# Designing a minibinder for a GGDEF domain-containing protein

The target is a GGDEF domain-containing protein from unclassified Candidatus Rokubacteria.

Target sequence: MRYVVSLVCLGIDETGRAAWPASELAQRVAPSIRATDAISARNGDCITMLLVDAEDTNLPTIMDRLTPGLEGIPWSAGGACYPKTAANADELLKQAETMMARAKVDGGRRFYLPA

Starting binder sequence: MDRFKFYRKLVEKGGVDKKLAKKALKLLDKVEKGEASEDEVFEFVKTLLKVMIEIPAQGIPLSEFKN

The predicted pose of the binder on its target:
């Protein structure tokens, strides 16, 4: 049995924000998330996905499942996993946001996890 | 099971802090009714995350609440 929960922040680089608001991102990924998973938008430019029973080793596969719906979108993503990478909710969110920001700086269309 | 039924089970039966559970239920009700602002949906997801961490910290897998 798994005792884990992961968070993924998914956003769009600066050049794409007007064309793909957070509601559009949410619509594109919603068909590919499980019924237990939650999505929220923030500031109109990124979404946060709460992924039940997803370990950090599962996150690349989950992202691969989402990326076809993101074709043509300049997306960047970052994730984190409780308890492996973060000890609480605030750290989990901060790590996911930081990794998303790193992915954007590095040119986007990539998903980063903490070491 | 629909996701709001799952979330409600976690919040009501997960044995989490009463203050956290009360906050989560208020936000859950607004989100389910479609009355929550964008900020309130985000606050709900953050609050739900805290619930989802507290339950396994007690040694209970989240899968116990899926059915």
């Amino acid at each position: 049995m798994r005792y884990v929960v992961s968070l993924v922040c998914l956003g769009i680089d600066e050049t794409g924000r007007a064309a793909w608001p957070a509601s559009e991102l949410a619509q594109r990924v919603a068909p590919s998330i499980r019924a237990t998973d939650a999505i929220s938008a923030r500031n109109g430019d990124c979404i946060t996905m709460l992924l039940v029973d997803a370990e950090d080793t599962n996150l690349p596969t989950i992202m691969d499942r989402l990326t076809p719906g993101l074709e043509g979108i300049p997306w960047s993503a970052g994730g984190a996993c409780y308890p492996k990478t973060a000890a609480n909710a605030d750290e989990l969110l901060k790590q996911a946001e930081t990794m998303m920001a790193r992915a954007k700086v590095d040119g986007g269309r990539r998903f980063y996890l903490p070491a | 099971m629909d996701r709001f039924k799952f979330y409600r089970k976690l919040v009501e039966k997960g044995g989490v802090d009463k203050k956290l559970a009360k906050k989560a239920l208020k936000l859950l009700d607004k989100v389910e009714k479609g009355e929550a602002s964008e900020d309130e949906v985000f606050e709900f997801v953050k609050t739900l995350l805290k619930v989802m961490i507290e339950i396994p910290a007690q040694g209970i897998p989240l899968s116990e609440f899926k059915n």

Every structure and binding outcome here is a computed prediction, not a measurement.

## The patch around target T36 and V52

The starting binder is the first template, and its loop residue K66 touches target T36 and forms a salt bridge with target D53. If K66->Y were built, would it beat the template? Most likely, yes: predicted binding improves. The tyrosine keeps T36, hydrogen-bonds to D53 and also reaches target V52, so its ring probably adds nonpolar contact while retaining a polar link. This candidate becomes the template.

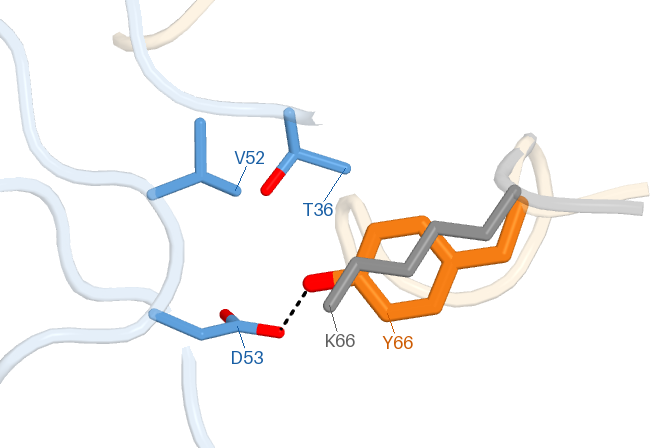
K66->Y beside target T36, V52 and D53, with the old side chain gray, the new one orange and target residues blue. These views use one predicted model apiece and draw its polar contacts as dashes; some don't hold up in repeat predictions, and the text doesn't count them.

Binder F6, in helix 1, rests against target T36 and V52. Does F6->K cost any binding? Yes, the predicted loss is large. Lysine finds no lasting contact, and binder R3 and V45 lose contacts too. A flexible, charged chain seems a poor substitute for a ring on this largely nonpolar patch.

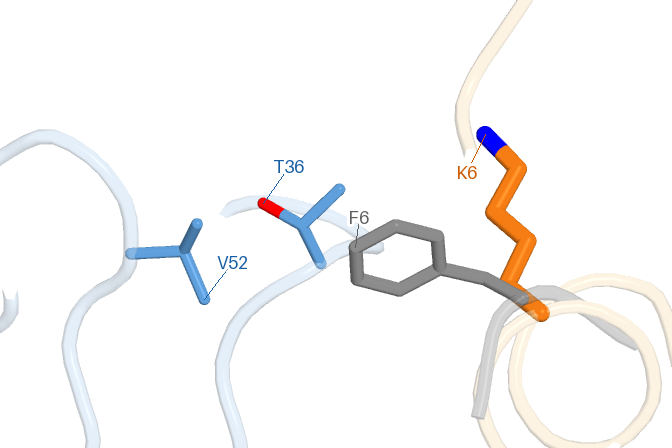
F6->K beside target T36 and V52.

Binder Y66 touches target T36, V52 and D53. Would Y66->H bind more weakly or more strongly? Much more weakly, the prediction says. Histidine keeps only T36, suggesting that its smaller ring cannot span the distance to V52 and D53.

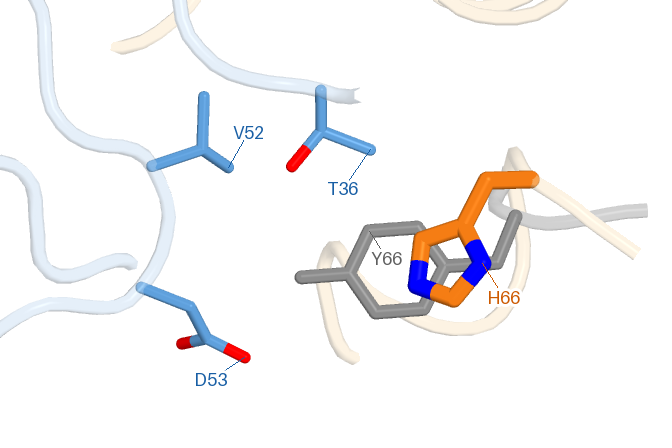
Y66->H beside target T36, V52 and D53.

## The target's strands and their flanks

Binder M52, in helix 3, lies against target strand residues L50 and V52. Does M52->Q lose or gain affinity? It loses a great deal of predicted affinity. Glutamine only grazes these residues and target Y3 and V5, probably because its polar amide is poorly matched to such a greasy surface.

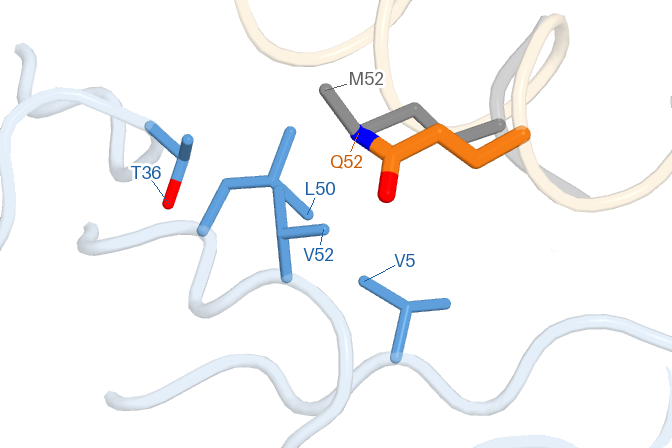
M52->Q beside target V5, T36, L50 and V52.

Next along helix 3, binder I53 nestles against target Y82, N88 and A89. Does I53->P weaken or strengthen binding? It sharply weakens predicted binding, and the binder can no longer be placed reliably on the target. Proline may both disturb the helix and remove the packing that isoleucine supplies.

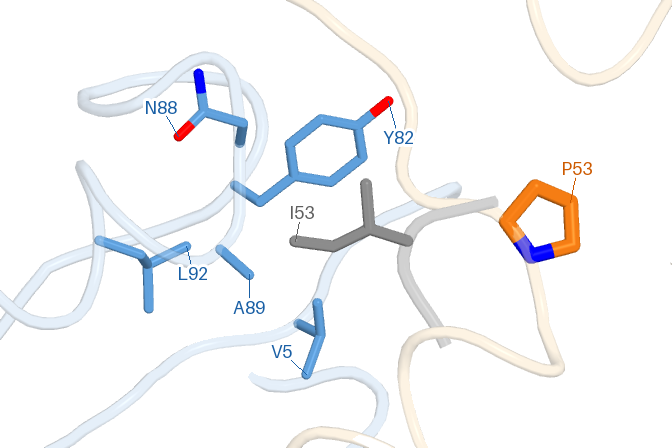
I53->P laid onto the template's pose, beside target V5, Y82, N88, A89 and L92.

The binder's M1, in its opening loop, only brushes target A35. Does M1->F leave affinity unchanged? No, predicted affinity rises. Phenylalanine settles against target A35 and T36, and its broad ring plausibly covers this loop better than methionine does. Contacts also shift elsewhere, including a new backbone hydrogen bond from binder I55 to target R2. The mutation joins the template.

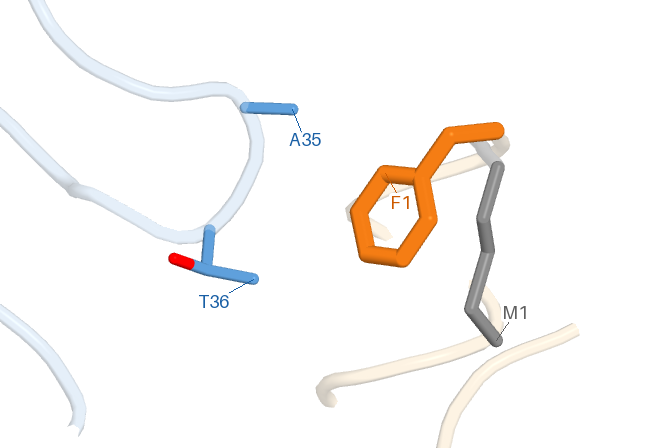
Binder M1->F beside target A35 and T36.

Binder F42, in helix 3, contacts target S40, R42, T48 and L93. Would a candidate carrying F42->Y outdo the template? Probably not; they are predicted to be about even, so F42 stays. Tyrosine loses L93 but holds the other contacts, suggesting that the ring does the work and the hydroxyl adds little.

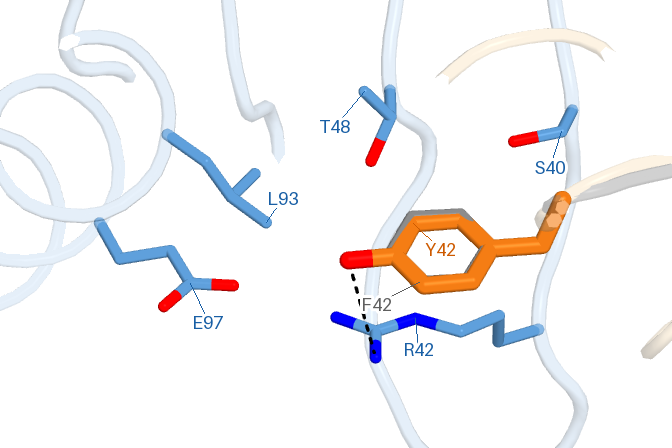
F42->Y beside target S40, R42, T48, L93 and E97.

Binder I53 meets target Y82, N88 and A89, and in this template its backbone hydrogen-bonds to target R2. Is there a price for I53->N? Yes, a steep one in predicted binding. Again no dependable pose emerges. Both asparagine and proline are less hydrophobic and less suited to a helix than isoleucine, so either property could matter.

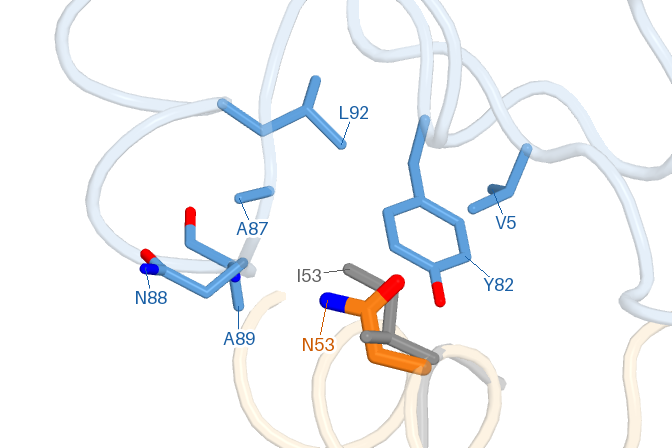
I53->N laid onto the template's pose, beside target V5, Y82, A87, N88, A89 and L92.

Binder Y7, in helix 1, touches target T36 and hydrogen-bonds to the backbone of target T36 and D37. Would Y7->T bind more weakly or more strongly? Far more weakly, by prediction. Threonine makes no stable contact, and binder R3, F6 and V45 each lose an interaction. It has a hydroxyl, but apparently on too short a side chain to reach the target backbone.

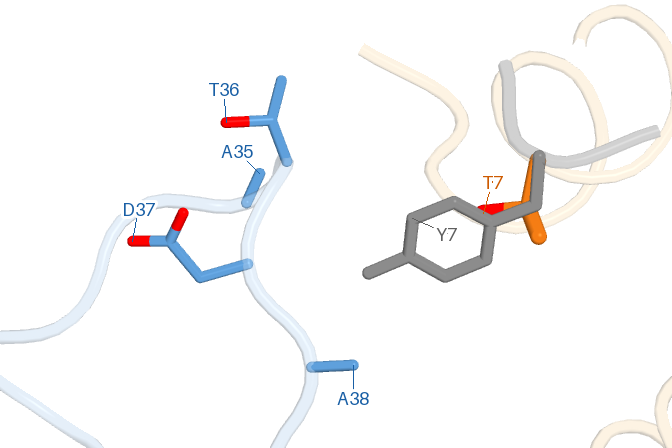
Y7->T beside target A35, T36, D37 and A38.

## Around the target's N-terminus

Binder Q58, late in helix 3, shares a backbone-to-backbone hydrogen bond with target M1. Does Q58->I gain or lose affinity? Neither is expected, and the template keeps Q58. Isoleucine has no persistent contact, which suggests that this bond at the target's tip contributes little.

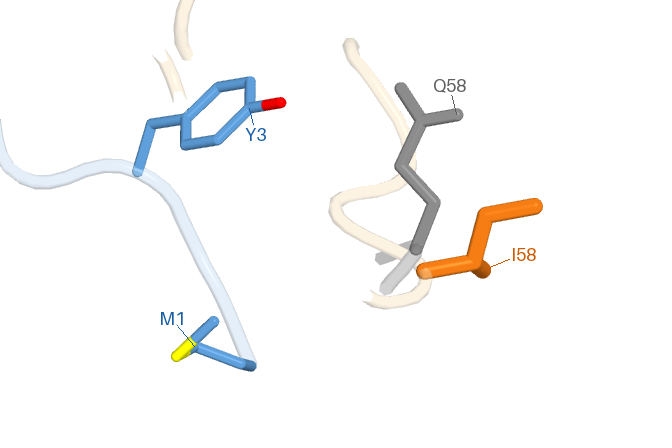
Q58->I beside target M1 and Y3.

Binder P61, in the loop after helix 3, skims target Y3. Does P61->M strengthen or weaken binding? It weakens modelled binding. Methionine reaches target M1, while other contacts are traded: binder M52 gains target L50, for instance, as binder V45 loses it. Proline's rigidity may help to position the loop, though the contacts alone do not settle the cause.

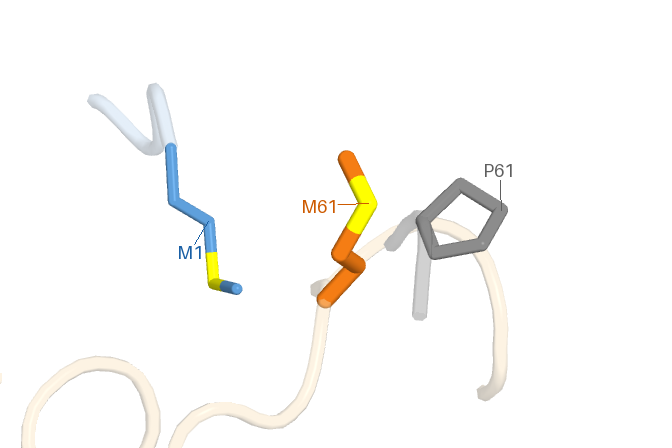
P61->M beside target M1, with the old binder laid onto the new pose.

In the same loop, binder L62 leans on target Y3 and D53. Does L62->F leave affinity intact? No, predicted affinity drops. Phenylalanine keeps both partners and adds target V52, but binder F65 loses target Y3, and binder I55 loses its hydrogen bond to target R2. The bulkier ring may crowd its neighbours.

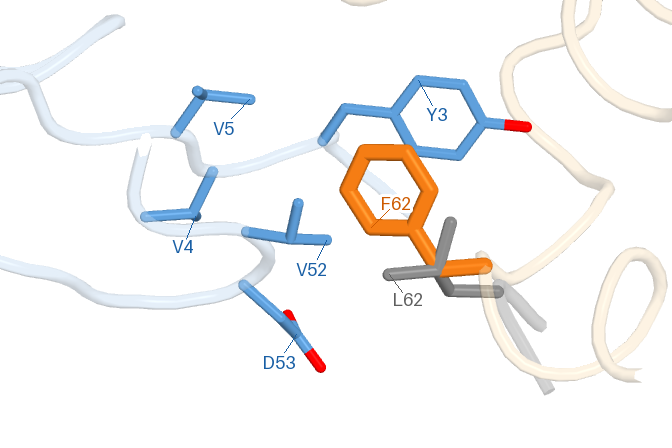
L62->F beside target Y3, V4, V5, V52 and D53.

Binder P56, in helix 3, makes only glancing contact with target R2. If P56->L were made, would it surpass the template? Most likely, yes: computed binding improves. Leucine fits against target Y3, V4, V5 and Y82. Binder M52, P61 and L62 also gain contacts, although I55 loses its hold on target R2 and Y3. Leucine probably fills a nonpolar patch that proline cannot, and may suit the helix better. This candidate becomes the template.

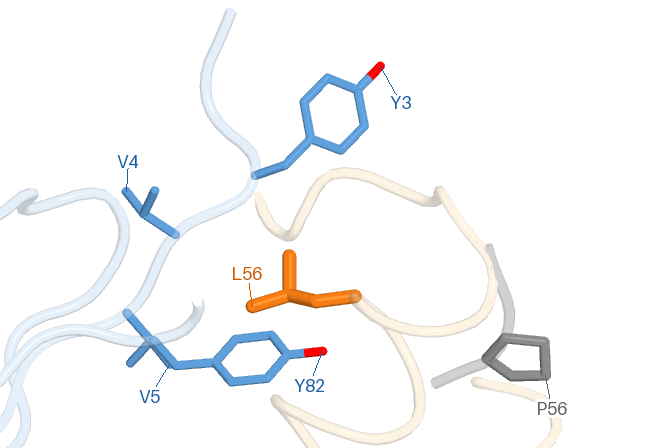
P56->L beside target Y3, V4, V5 and Y82, with the old binder laid onto the new pose.

## The stretch from target A35 to N43

Binder D39, early in helix 3, scarcely reaches target N43. Does D39->H cost anything? No, predicted binding holds about level, and D39 is retained. Histidine finds no regular partner, and binder F42 loses target L93. Position 39 seems too peripheral to matter much.

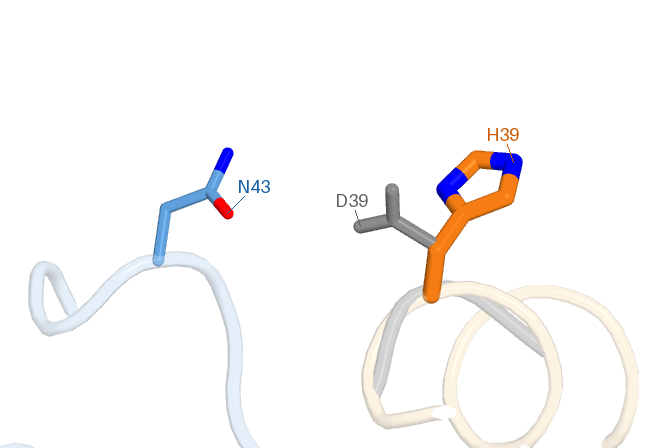
D39->H beside target N43.

Binder Y7 still hydrogen-bonds to the backbone of target T36 and D37. Would Y7->K give a weaker binder or a stronger one? A much weaker one is predicted. Lysine does not engage the target, binder F1 loses target A35 and T36, and binder R3 loses its hydrogen bond to A35. Together with the threonine result, this suggests that a rigid ring is needed to hold the hydroxyl in place.

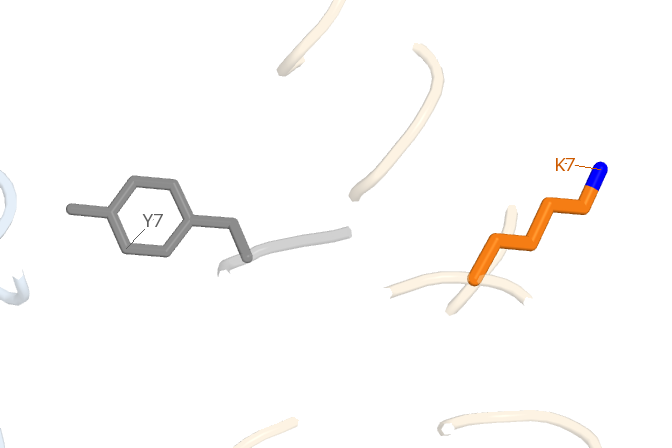
Y7->K with the old binder laid onto the new pose and no target residues drawn.

Binder F42 now sits against target S40, R42 and L93. Does F42->R lose or gain affinity? It loses predicted affinity. The new arginine touches target R42 and hydrogen-bonds to the backbone of target A41, but gives up S40 and L93. Since tyrosine is tolerated here, the missing aromatic ring is a likely cause, perhaps along with repulsion between the two arginines.

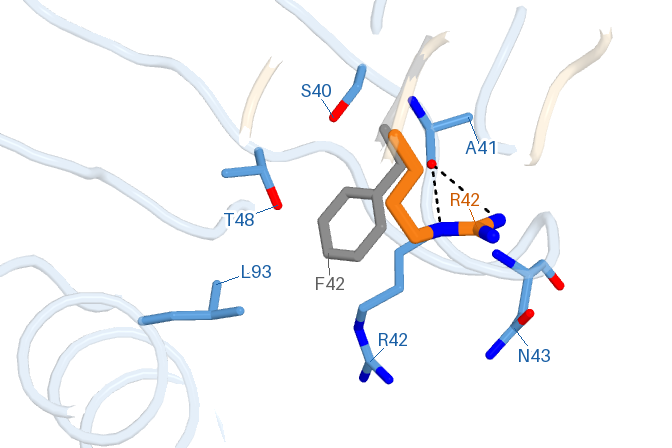
Binder F42->R beside target S40, A41, R42, N43, T48 and L93.

## What this target wants from a binder

The best design carries M1->F + P56->L + K66->Y. It is predicted to bind far better than the start, with a confidently modelled interface.

Final binder sequence: FDRFKFYRKLVEKGGVDKKLAKKALKLLDKVEKGEASEDEVFEFVKTLLKVMIEILAQGIPLSEFYN

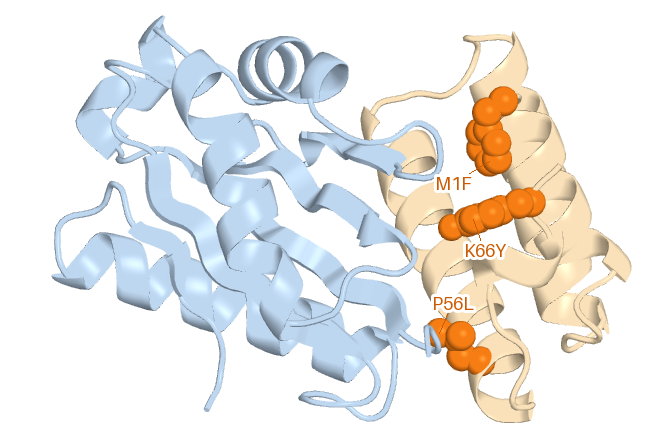
The whole final complex, with the target pale blue, the binder pale orange and side chains that differ from the start as orange spheres.

The predictions favor a hydrophobic face on binder helix 3: M52 against target L50 and V52, I53 against target Y82, N88 and A89, and L56 against target Y3, V4, V5 and Y82. Binder V45, L48 and L49 extend this face but are untested. Binder position 42 suits an aromatic ring, either phenylalanine or tyrosine.

Around target T36, the predictions favor aromatic side chains: binder F1 and F6 for packing, Y7 for hydrogen bonds to the target backbone, and Y66 for reaching target D53.

They disfavor lysine at binder position 6 or 7, shorter side chains at 7 or 66, polar amides at 52 or 53, proline at 53 or 56, and arginine at 42. In the binder's tail loop, P61 and L62 fare better than the larger replacements tried, while the mutations at 39 and 58 make little predicted difference.